The target is a winged helix-turn-helix transcriptional regulator from Chloroflexota, possibly a single domain of it.

Target sequence: MRVISTIQFGKALADETRQKIMALCCCQQLSVSAIAEALGVSQPTISHHLKILKSAGLVRAEREGREVFYTLNQELLAQACCNVAESFAPDHRVSLVE

Starting antibody Fv, numbered sequentially along each chain: VH: EVQLLESGGGLVQPGGSLRLSCAASGFTISNSFMNWVRQAPGKGLEWVSSILVSTGTTYYADSLKGRFTISRDNSKNTLYLQMNSLRAEDTAVYYCARKLNLAFHIWGQGTLVTVSS VL: QSVLTQPPSASGTPGQRVTISCTGTSSDDGDLGLMSWYQQLPGTAPKLLIYGSRLRPSGVPNRFSGSKSGTSASLAISGLRSEDFADYYCGTFELSKKREVFGGGTRLEIK

The predicted pose of the binder on its target:
């Protein structure tokens, strides 16, 4: 599993639009046009943010026919959150099992 | 040509169990967001469960209260719904569907489950 | 468990335009509550007509259109034809609760 640095993770999160994109992509596969429609933002702007998220490994891109669909890389996201907690709050374990 | 084909429906007594299958062709479920949606006779559509197959993350309608389990077998390209402790109100046609772009783009034909004494 | 409300029926005559509404019971901010619309012909599985509130999948005629304003969405069908006799469902994904929700359905009758 690819490990993202705390700095890379912080830079990817430090934008309101990118956070909204990640929230949308957590539970569905979305094209640029669908994300743009959901957020009321131009397609070129969404493509720019998706490139940043993809470069950080936080989204996966899958081609199906003529379109590309994006999903959140939940595994990497969870690892990044754990790394943050380990660095700054090592006495507070994060558990995904309840 | 993309298809979903449900099977495993039938008549079952209250308290019984049944496993539904959904065979996918024309696409690979391993990277798909797969769903079960049901429709009681003469009633509307009701979402049952979803699985993001790549991670195994599952979601369930609150009304099911742990009685149903969604799963898959990637080697058979097949989605499953295990239904336990069945009740009369679970009588419905069960559809398998793929969610893509915020909507259910691909639907199977459905399989009927009847829960009756 | 639907929080989406549709009228139970609608009607029109061939060639007319009809609008089917879908109203949420909670105020989503609208930015994340995109709507989908499905047609279900008698005895068949549902078919997607509209996704992303306004977008049509390939193969759906442009006489079907969708719109959304606030907590309300609409499906418009222009140039009504006898084959449009069906049940129509709206649907949305509730992001905060991570669940899929459908409206109760609207039976469209063609006179």
């Amino acid at each position: 599993m690819r490990v993202i640095s705390t700095i890379q993770f912080g830079k990817a999160l430090a934008d309101e639009t990118r956070q909204k994109i990640m929230a949308l992509c957590c539970c569905q596969q979305l094209s640029v046009s669908a994300i743009a429609e959901a957020l009321g933002v131009s397609q070129p702007t969404i493509s720019h943010h998706l490139k940043i998220l993809k470069s950080a490994g936080l989204v996966r891109a899958e081609r199906e026919g003529r379109e590309v669909f994006y999903t959140l890389n939940q595994e990497l996201l969870a690892q990044a959150c754990c790394n943050v907690a380990e660095s700054f709050a090592p006495d507070h374990r994060v558990s995904l099992v309840e | 040509e993309v298809q979903l084909l449900e099977s495993g429906g039938g008549l079952v007594q209250p308290g019984g169990s049944l496993r539904l299958s959904c065979a996918a062709s024309g696409f690979t479920i391993s990277n798909s967001f797969m769903n079960w949606v049901r429709q009681a006779p003469g009633k509307g559509l009701e979402w049952v469960s979803s699985i993001l197959v790549s991670t195994g993350t599952t979601y369930y309608a609150d009304s099911l209260k742990g009685r149903f389990t969604i799963s898959r077998d990637n080697s058979k390209n097949t989605l499953y719904l295990q239904m336990n402790s069945l009740r009369a109100e679970d009588t419905a046609v069960y559809y398998c569907a793929r969610k893509l772009n915020l909507a259910f783009h691909i639907w199977g034909q459905g399989t009927l489950v009847t829960v009756s004494s | 468990q639907s929080v989406l409300t549709q009228p139970p029926s609608a009607s029109g005559t061939p060639g007319q335009r009809v609008t089917i509404s879908c109203t949420g019971t909670s105020s989503d901010d609208g930015d994340l509550g995109l709507m989908s619309w499905y047609q279900q012909l008698p005895g068949t599985a549902p078919k997607l007509l509209i996704y992303g509130s306004r977008l049509r999948p390939s193969g759906v005629p442009n006489r079907f259109s969708g719109s959304k304003s606030g907590t309300s969405a609409s499906l418009a069908i222009s140039g009504l034809r006898s084959e449009d006799f069906a049940d129509y469902y709206c649907g949305t994904f509730e992001l905060s609760k991570k669940r899929e929700v459908f409206g109760g359905g609207t039976r469209l009758e063609i006179k």

Everything said here about structures and binding comes from computational prediction, not measurement.

The first variant carries heavy-chain T55->N/R98->K/L102->E. In the starting design, T55 has no stable contact, R98 forms a salt bridge with target E64, and L102 rests against target Q28 and L30. Predicted affinity is lower, and the start remains the running best. The complex cannot be modelled reliably, so the new contacts are unknown, but a charged glutamate probably sits poorly beside the target's leucine.

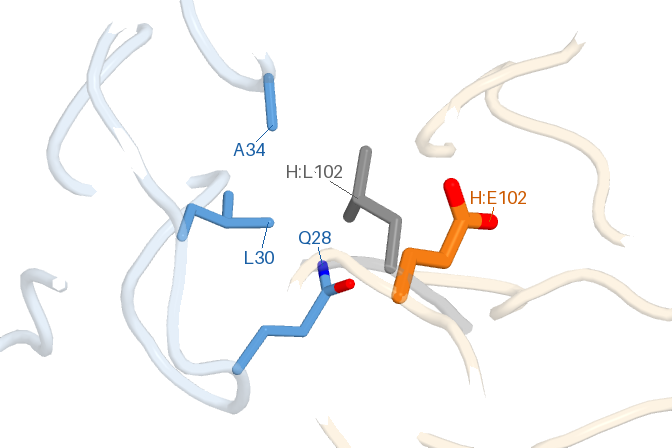
Heavy-chain L102->E near target Q28, L30 and A34, with the old side chain gray, the new one orange and target residues blue. Throughout, dashed lines are the polar contacts of just the one model drawn; some don't hold up in repeat predictions, and the text doesn't count them.

Heavy-chain F27->A/R98->Q is next combined with light-chain R54->T. The phenylalanine only grazes target E64, while the heavy-chain and light-chain arginines form salt bridges with target E64 and E37, respectively. This variant is predicted to bind more weakly and is set aside. No dependable binding geometry emerges, although neutral replacements would plausibly leave both glutamates without their charged partners.

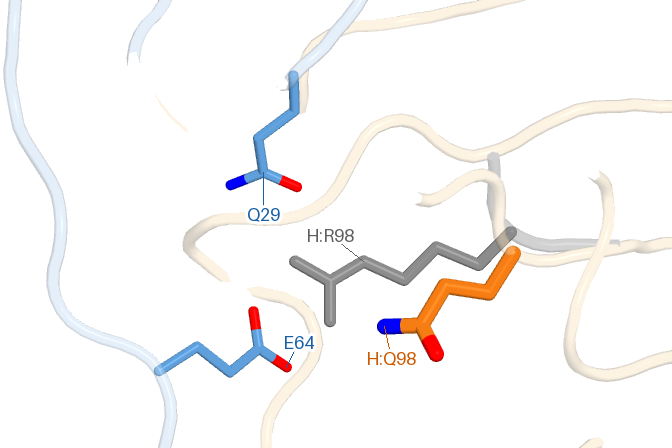
Heavy-chain R98->Q with target Q29 and E64.

Heavy-chain F33->P/R98->F replaces a ring lying against target C27 and Q28, along with the arginine paired with target E64. Predicted affinity is lower than for the starting design, and the binder's placement is uncertain. Lysine, glutamine and phenylalanine at heavy-chain 98 have now all accompanied losses. Arginine's reach and charge may both matter, though none of these mutations is tested alone.

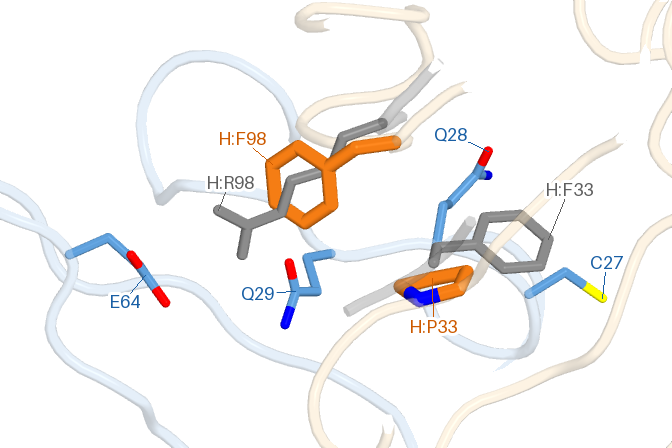
Heavy-chain F33->P/R98->F with target C27, Q28, Q29 and E64.

In light-chain D31->Y/F93->Y, the aspartate has no lasting contact and the phenylalanine leans on target C27 and Q28. Predicted affinity is essentially unchanged, so neither mutation is kept. The new Y31 reaches target L24, but Y93 only skims its neighbours and light-chain K98 loses target C27. The gain and the losses may cancel.

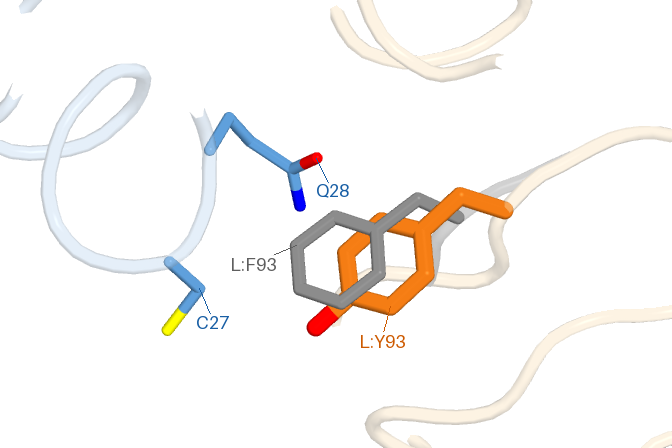
Light-chain F93->Y with target C27 and Q28.

The next variant joins heavy-chain L100->R to light-chain G33->S/K98->R. Beforehand, L100 lies against target Q29 and F69, G33 has no regular partner, and K98 touches target C27. It is predicted to bind more tightly and becomes the running best. Heavy-chain R100 keeps the contact with target F69 while hydrogen-bonding to Q29 and forming a salt bridge with E64. Light-chain R98 spans target C26 and C27, and light-chain S33 remains unengaged. Arginine's long stem and charged tip seem suited to a site where an aromatic ring adjoins an acid, though the mutations share the credit.

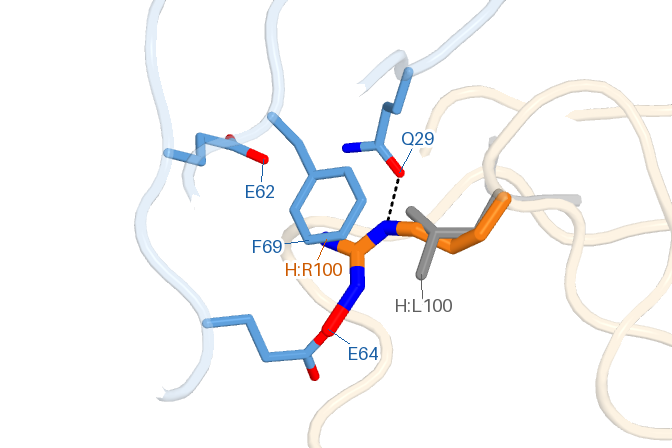
Heavy-chain L100->R with target Q29, E62, E64 and F69.

On this background, heavy-chain L102->F accompanies light-chain E94->D/E100->Q. The leucine contacts target Q28 and L30, and neither glutamate holds a contact. Predicted affinity is higher, and all three mutations are carried forward. Heavy-chain F102 extends to target L24 while retaining the leucine's partners, and the new light-chain residues stay clear of the target. Nearby, light-chain S33 takes over target A38 from L34, and light-chain L95 shifts from target A23 to L24. Fuller coverage of this nonpolar patch may contribute, as may the removal of a negative charge.

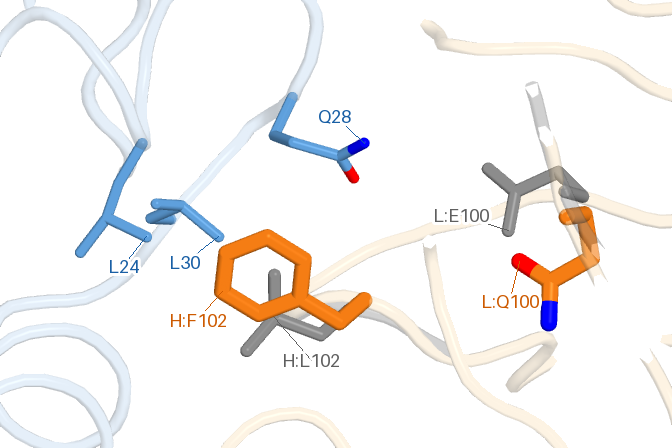
Heavy-chain L102->F and light-chain E100->Q with target L24, Q28 and L30.

Heavy-chain S32->A/N101->H alters a serine that brushes target Q29 and a closely engaged asparagine. N101 pairs backbone to backbone with target Q29, hydrogen-bonds to both the backbone and side chain of target S31, and sits against target A34. Predicted affinity is much lower, and the running best stands. The variant yields no trustworthy complex, but a bulkier imidazole probably cannot reproduce the small amide's hydrogen bonds.

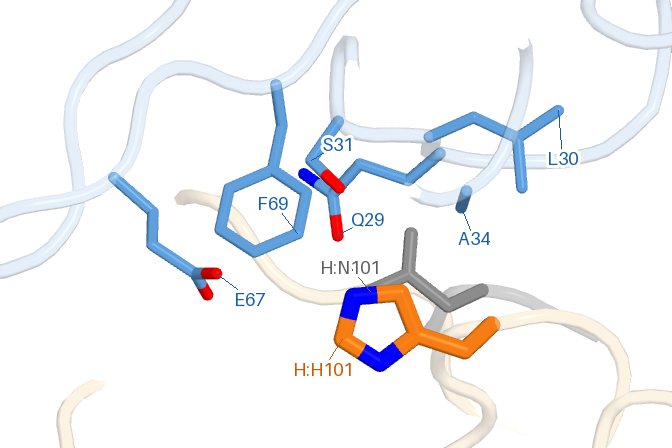
Heavy-chain N101->H with target Q29, L30, S31, A34, E67 and F69.

Heavy-chain F33->N/K99->V follows. In the running best, F33 covers target C27 and Q28 and makes a backbone hydrogen bond to target Q29, while K99 only skirts target Q28 and Q29. The pair is predicted to bind more tightly and becomes the new running best. N33 preserves the bond to target Q29 and adds one to the backbone of target C27, while V99 stays marginal. Heavy-chain L52 now meets target C27, and heavy-chain V53 and R100 settle against target Q29, although contacts from heavy-chain N31 and Y59 and light-chain F93 lapse. Smaller side chains may let the antibody close around this target loop.

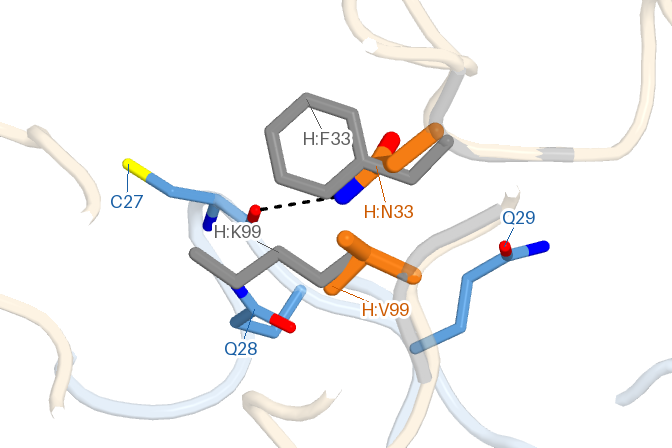
Heavy-chain F33->N/K99->V with target C27, Q28 and Q29.

Heavy-chain N31->L/N101->I is then paired with light-chain Y51->E. N31 makes a backbone hydrogen bond to target Q29, N101 holds target Q29, S31 and A34, and the framework tyrosine lightly touches target S33, A34 and E67. The variant is predicted to bind much more weakly and is dropped. Its geometry is unresolved, but isoleucine has no side-chain hydrogen bonds to offer target S31, and the added glutamate could repel target E67.

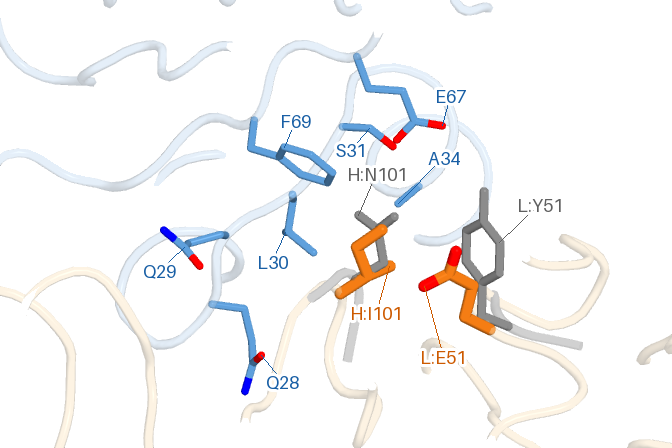
Heavy-chain N101->I and light-chain Y51->E with target Q28, Q29, L30, S31, A34, E67 and F69.

Another variant combines heavy-chain V53->G with light-chain L34->A/F93->P. The valine rests on target Q29, L34 grazes target A38, and F93 grazes target C27 and Q28. Predicted affinity is lower, leaving the running best in place. G53 and the new alanine make no stable contact, and P93 only brushes target Q28. Heavy-chain F102 loses a backbone hydrogen bond to target Q28, and light-chain L95 leaves target L24. Fresh contacts, including a hydrogen bond from heavy-chain N31 to target E62, apparently fail to offset the thinner packing.

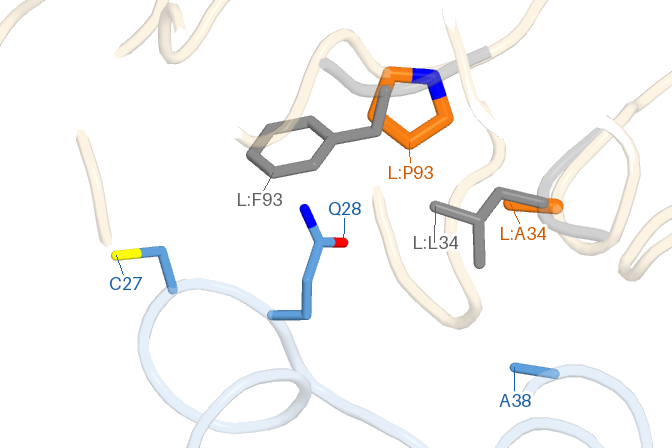
Light-chain L34->A/F93->P with target C27, Q28 and A38.

Heavy-chain F102->L restores the original leucine, alongside light-chain R98->H. The phenylalanine touches target L24, Q28 and L30, and the arginine touches target C27. Predicted affinity is about the same, and the variant is not adopted. The leucine retains target Q28 and L30 but not L24, and the histidine disengages. A hydrogen bond from heavy-chain N33 to target Q28 and light-chain packing against target E37 may compensate. Neither replaced residue therefore appears indispensable.

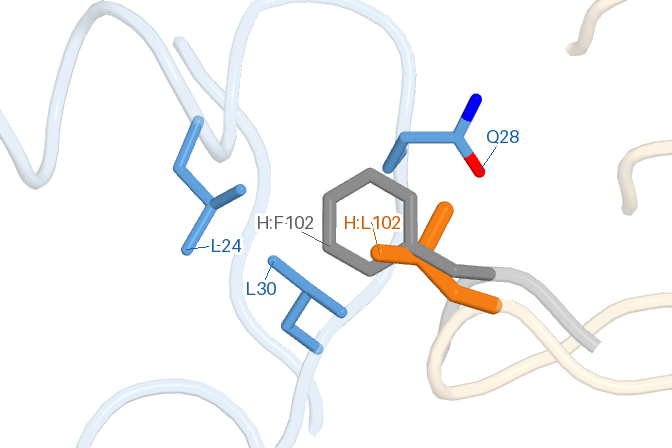
Heavy-chain F102->L with target L24, Q28 and L30.

Light-chain S53->R/R54->P/R98->Y changes a serine at the fringe of target E37, the arginine that lies along and salt-bridges that glutamate, and the arginine against target C27. This combination is predicted to bind more weakly and is discarded. R53 takes over the salt bridge, P54 still touches target E37, and Y98 keeps target C27, while light-chain L95 loses target L24. These largely preserved contacts do not clearly explain the loss, though proline may strain the loop.

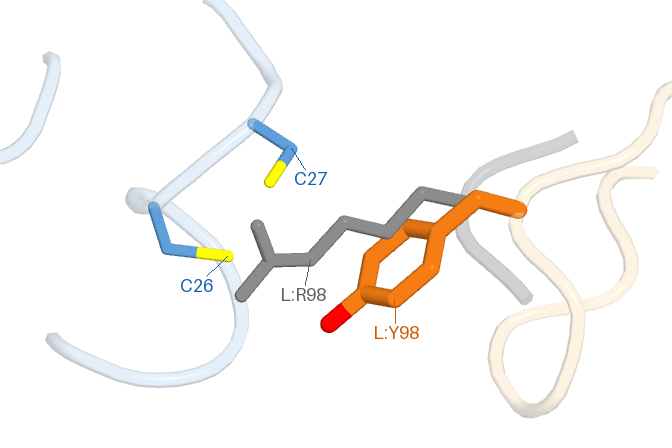
Light-chain R98->Y with target C26 and C27.

Heavy-chain F27->K/S32->Q is tried with light-chain R54->Y. F27 and S32 make glancing contact with target E64 and Q29, respectively, and R54 pairs with target E37. Predicted affinity is far lower, so the running best is retained. K27 lies against target E64 without a salt bridge, and Q32 skims target Q29 and E62. Y54 touches target E37 but cannot balance its charge, and light-chain L55 and L95 lose target S33 and L24. The missing salt bridge probably matters, and the heavy-chain mutations may also disturb their own loop.

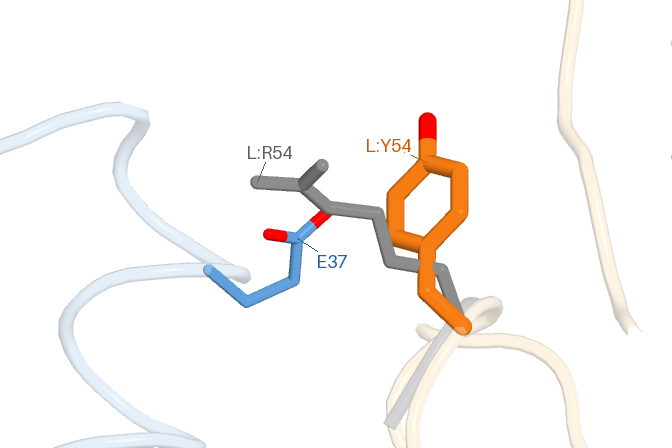
Light-chain R54->Y with target E37.

Light-chain P57->A/S96->K involves residues with no persistent target contact. Predicted affinity barely moves, and the running best is unchanged. Neither replacement engages the target, which suggests that added positive charge does little without a partner in reach.

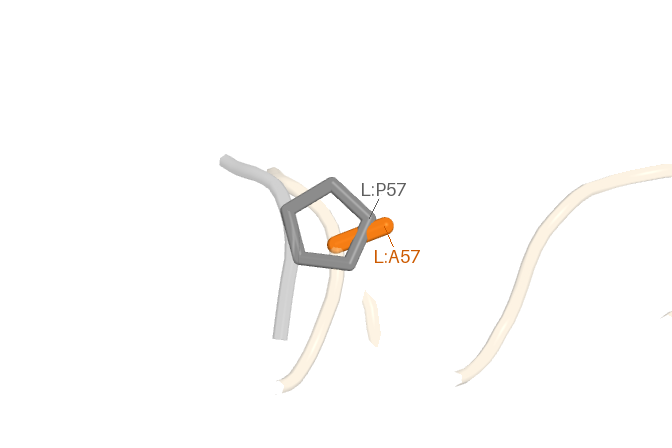
Light-chain P57->A, with no target residue close enough to be drawn.

In heavy-chain S32->P/R100->P/F102->I, the serine brushes target Q29, the arginine engages target Q29, E64 and F69, and the phenylalanine covers target L24, Q28 and L30. The variant is predicted to bind far more weakly and is not kept. P32 remains peripheral, and P100 still rests on target Q29 and F69 but forfeits the hydrogen bond and salt bridge. I102 loses target L24 and the backbone bond to target Q28. Lost polar contacts and proline's backbone constraints are both plausible causes.

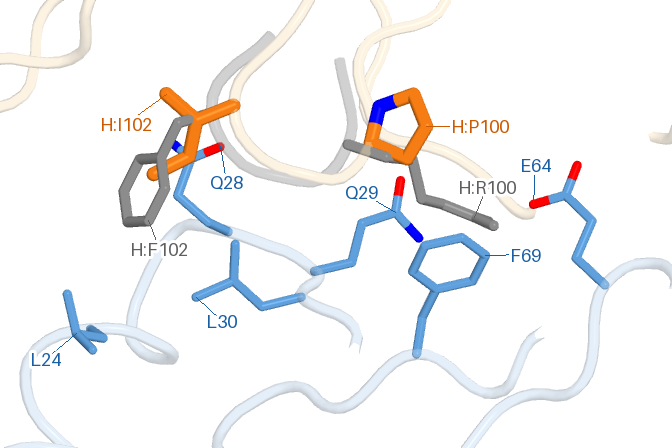
Heavy-chain R100->P/F102->I with target L24, Q28, Q29, L30, E64 and F69.

The best design overall carries heavy-chain F33->N/K99->V/L100->R/L102->F and light-chain G33->S/E94->D/K98->R/E100->Q. Its interface is modelled with confidence, and its predicted affinity is much higher than that of the start.

Final sequence: VH: EVQLLESGGGLVQPGGSLRLSCAASGFTISNSNMNWVRQAPGKGLEWVSSILVSTGTTYYADSLKGRFTISRDNSKNTLYLQMNSLRAEDTAVYYCARVRNFAFHIWGQGTLVTVSS VL: QSVLTQPPSASGTPGQRVTISCTGTSSDDGDLSLMSWYQQLPGTAPKLLIYGSRLRPSGVPNRFSGSKSGTSASLAISGLRSEDFADYYCGTFDLSKRRQVFGGGTRLEIK

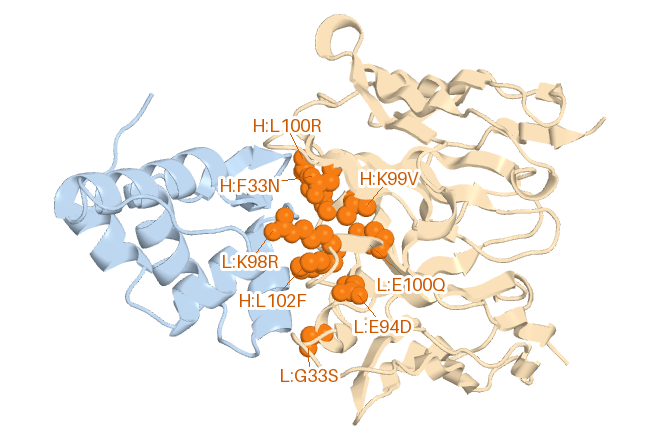
The whole final complex, with the target pale blue, the binder pale orange and side chains that differ from the start as orange spheres.

The predictions favor a binder that grips the target loop from C27 to S31, with a salt bridge on either side. Compact amides at heavy-chain 33 and 101 suit the loop's backbone and target S31, supported by heavy-chain L52 and V53. Arginines at heavy-chain 98 and 100 suit target E64, and arginine at light-chain 54 suits target E37. Heavy-chain 102 appears to want a hydrophobic residue, phenylalanine or leucine, against target Q28 and L30, while light-chain 98 seems more tolerant.

The predictions disfavor replacing the salt-bridging arginines, introducing proline into contacting loops, or placing an acid at heavy-chain 102. Every variant that alters heavy-chain N101 or S32 has much lower predicted affinity, despite the serine's faint contact. Because mutations always come in groups, these preferences remain inferences about individual positions.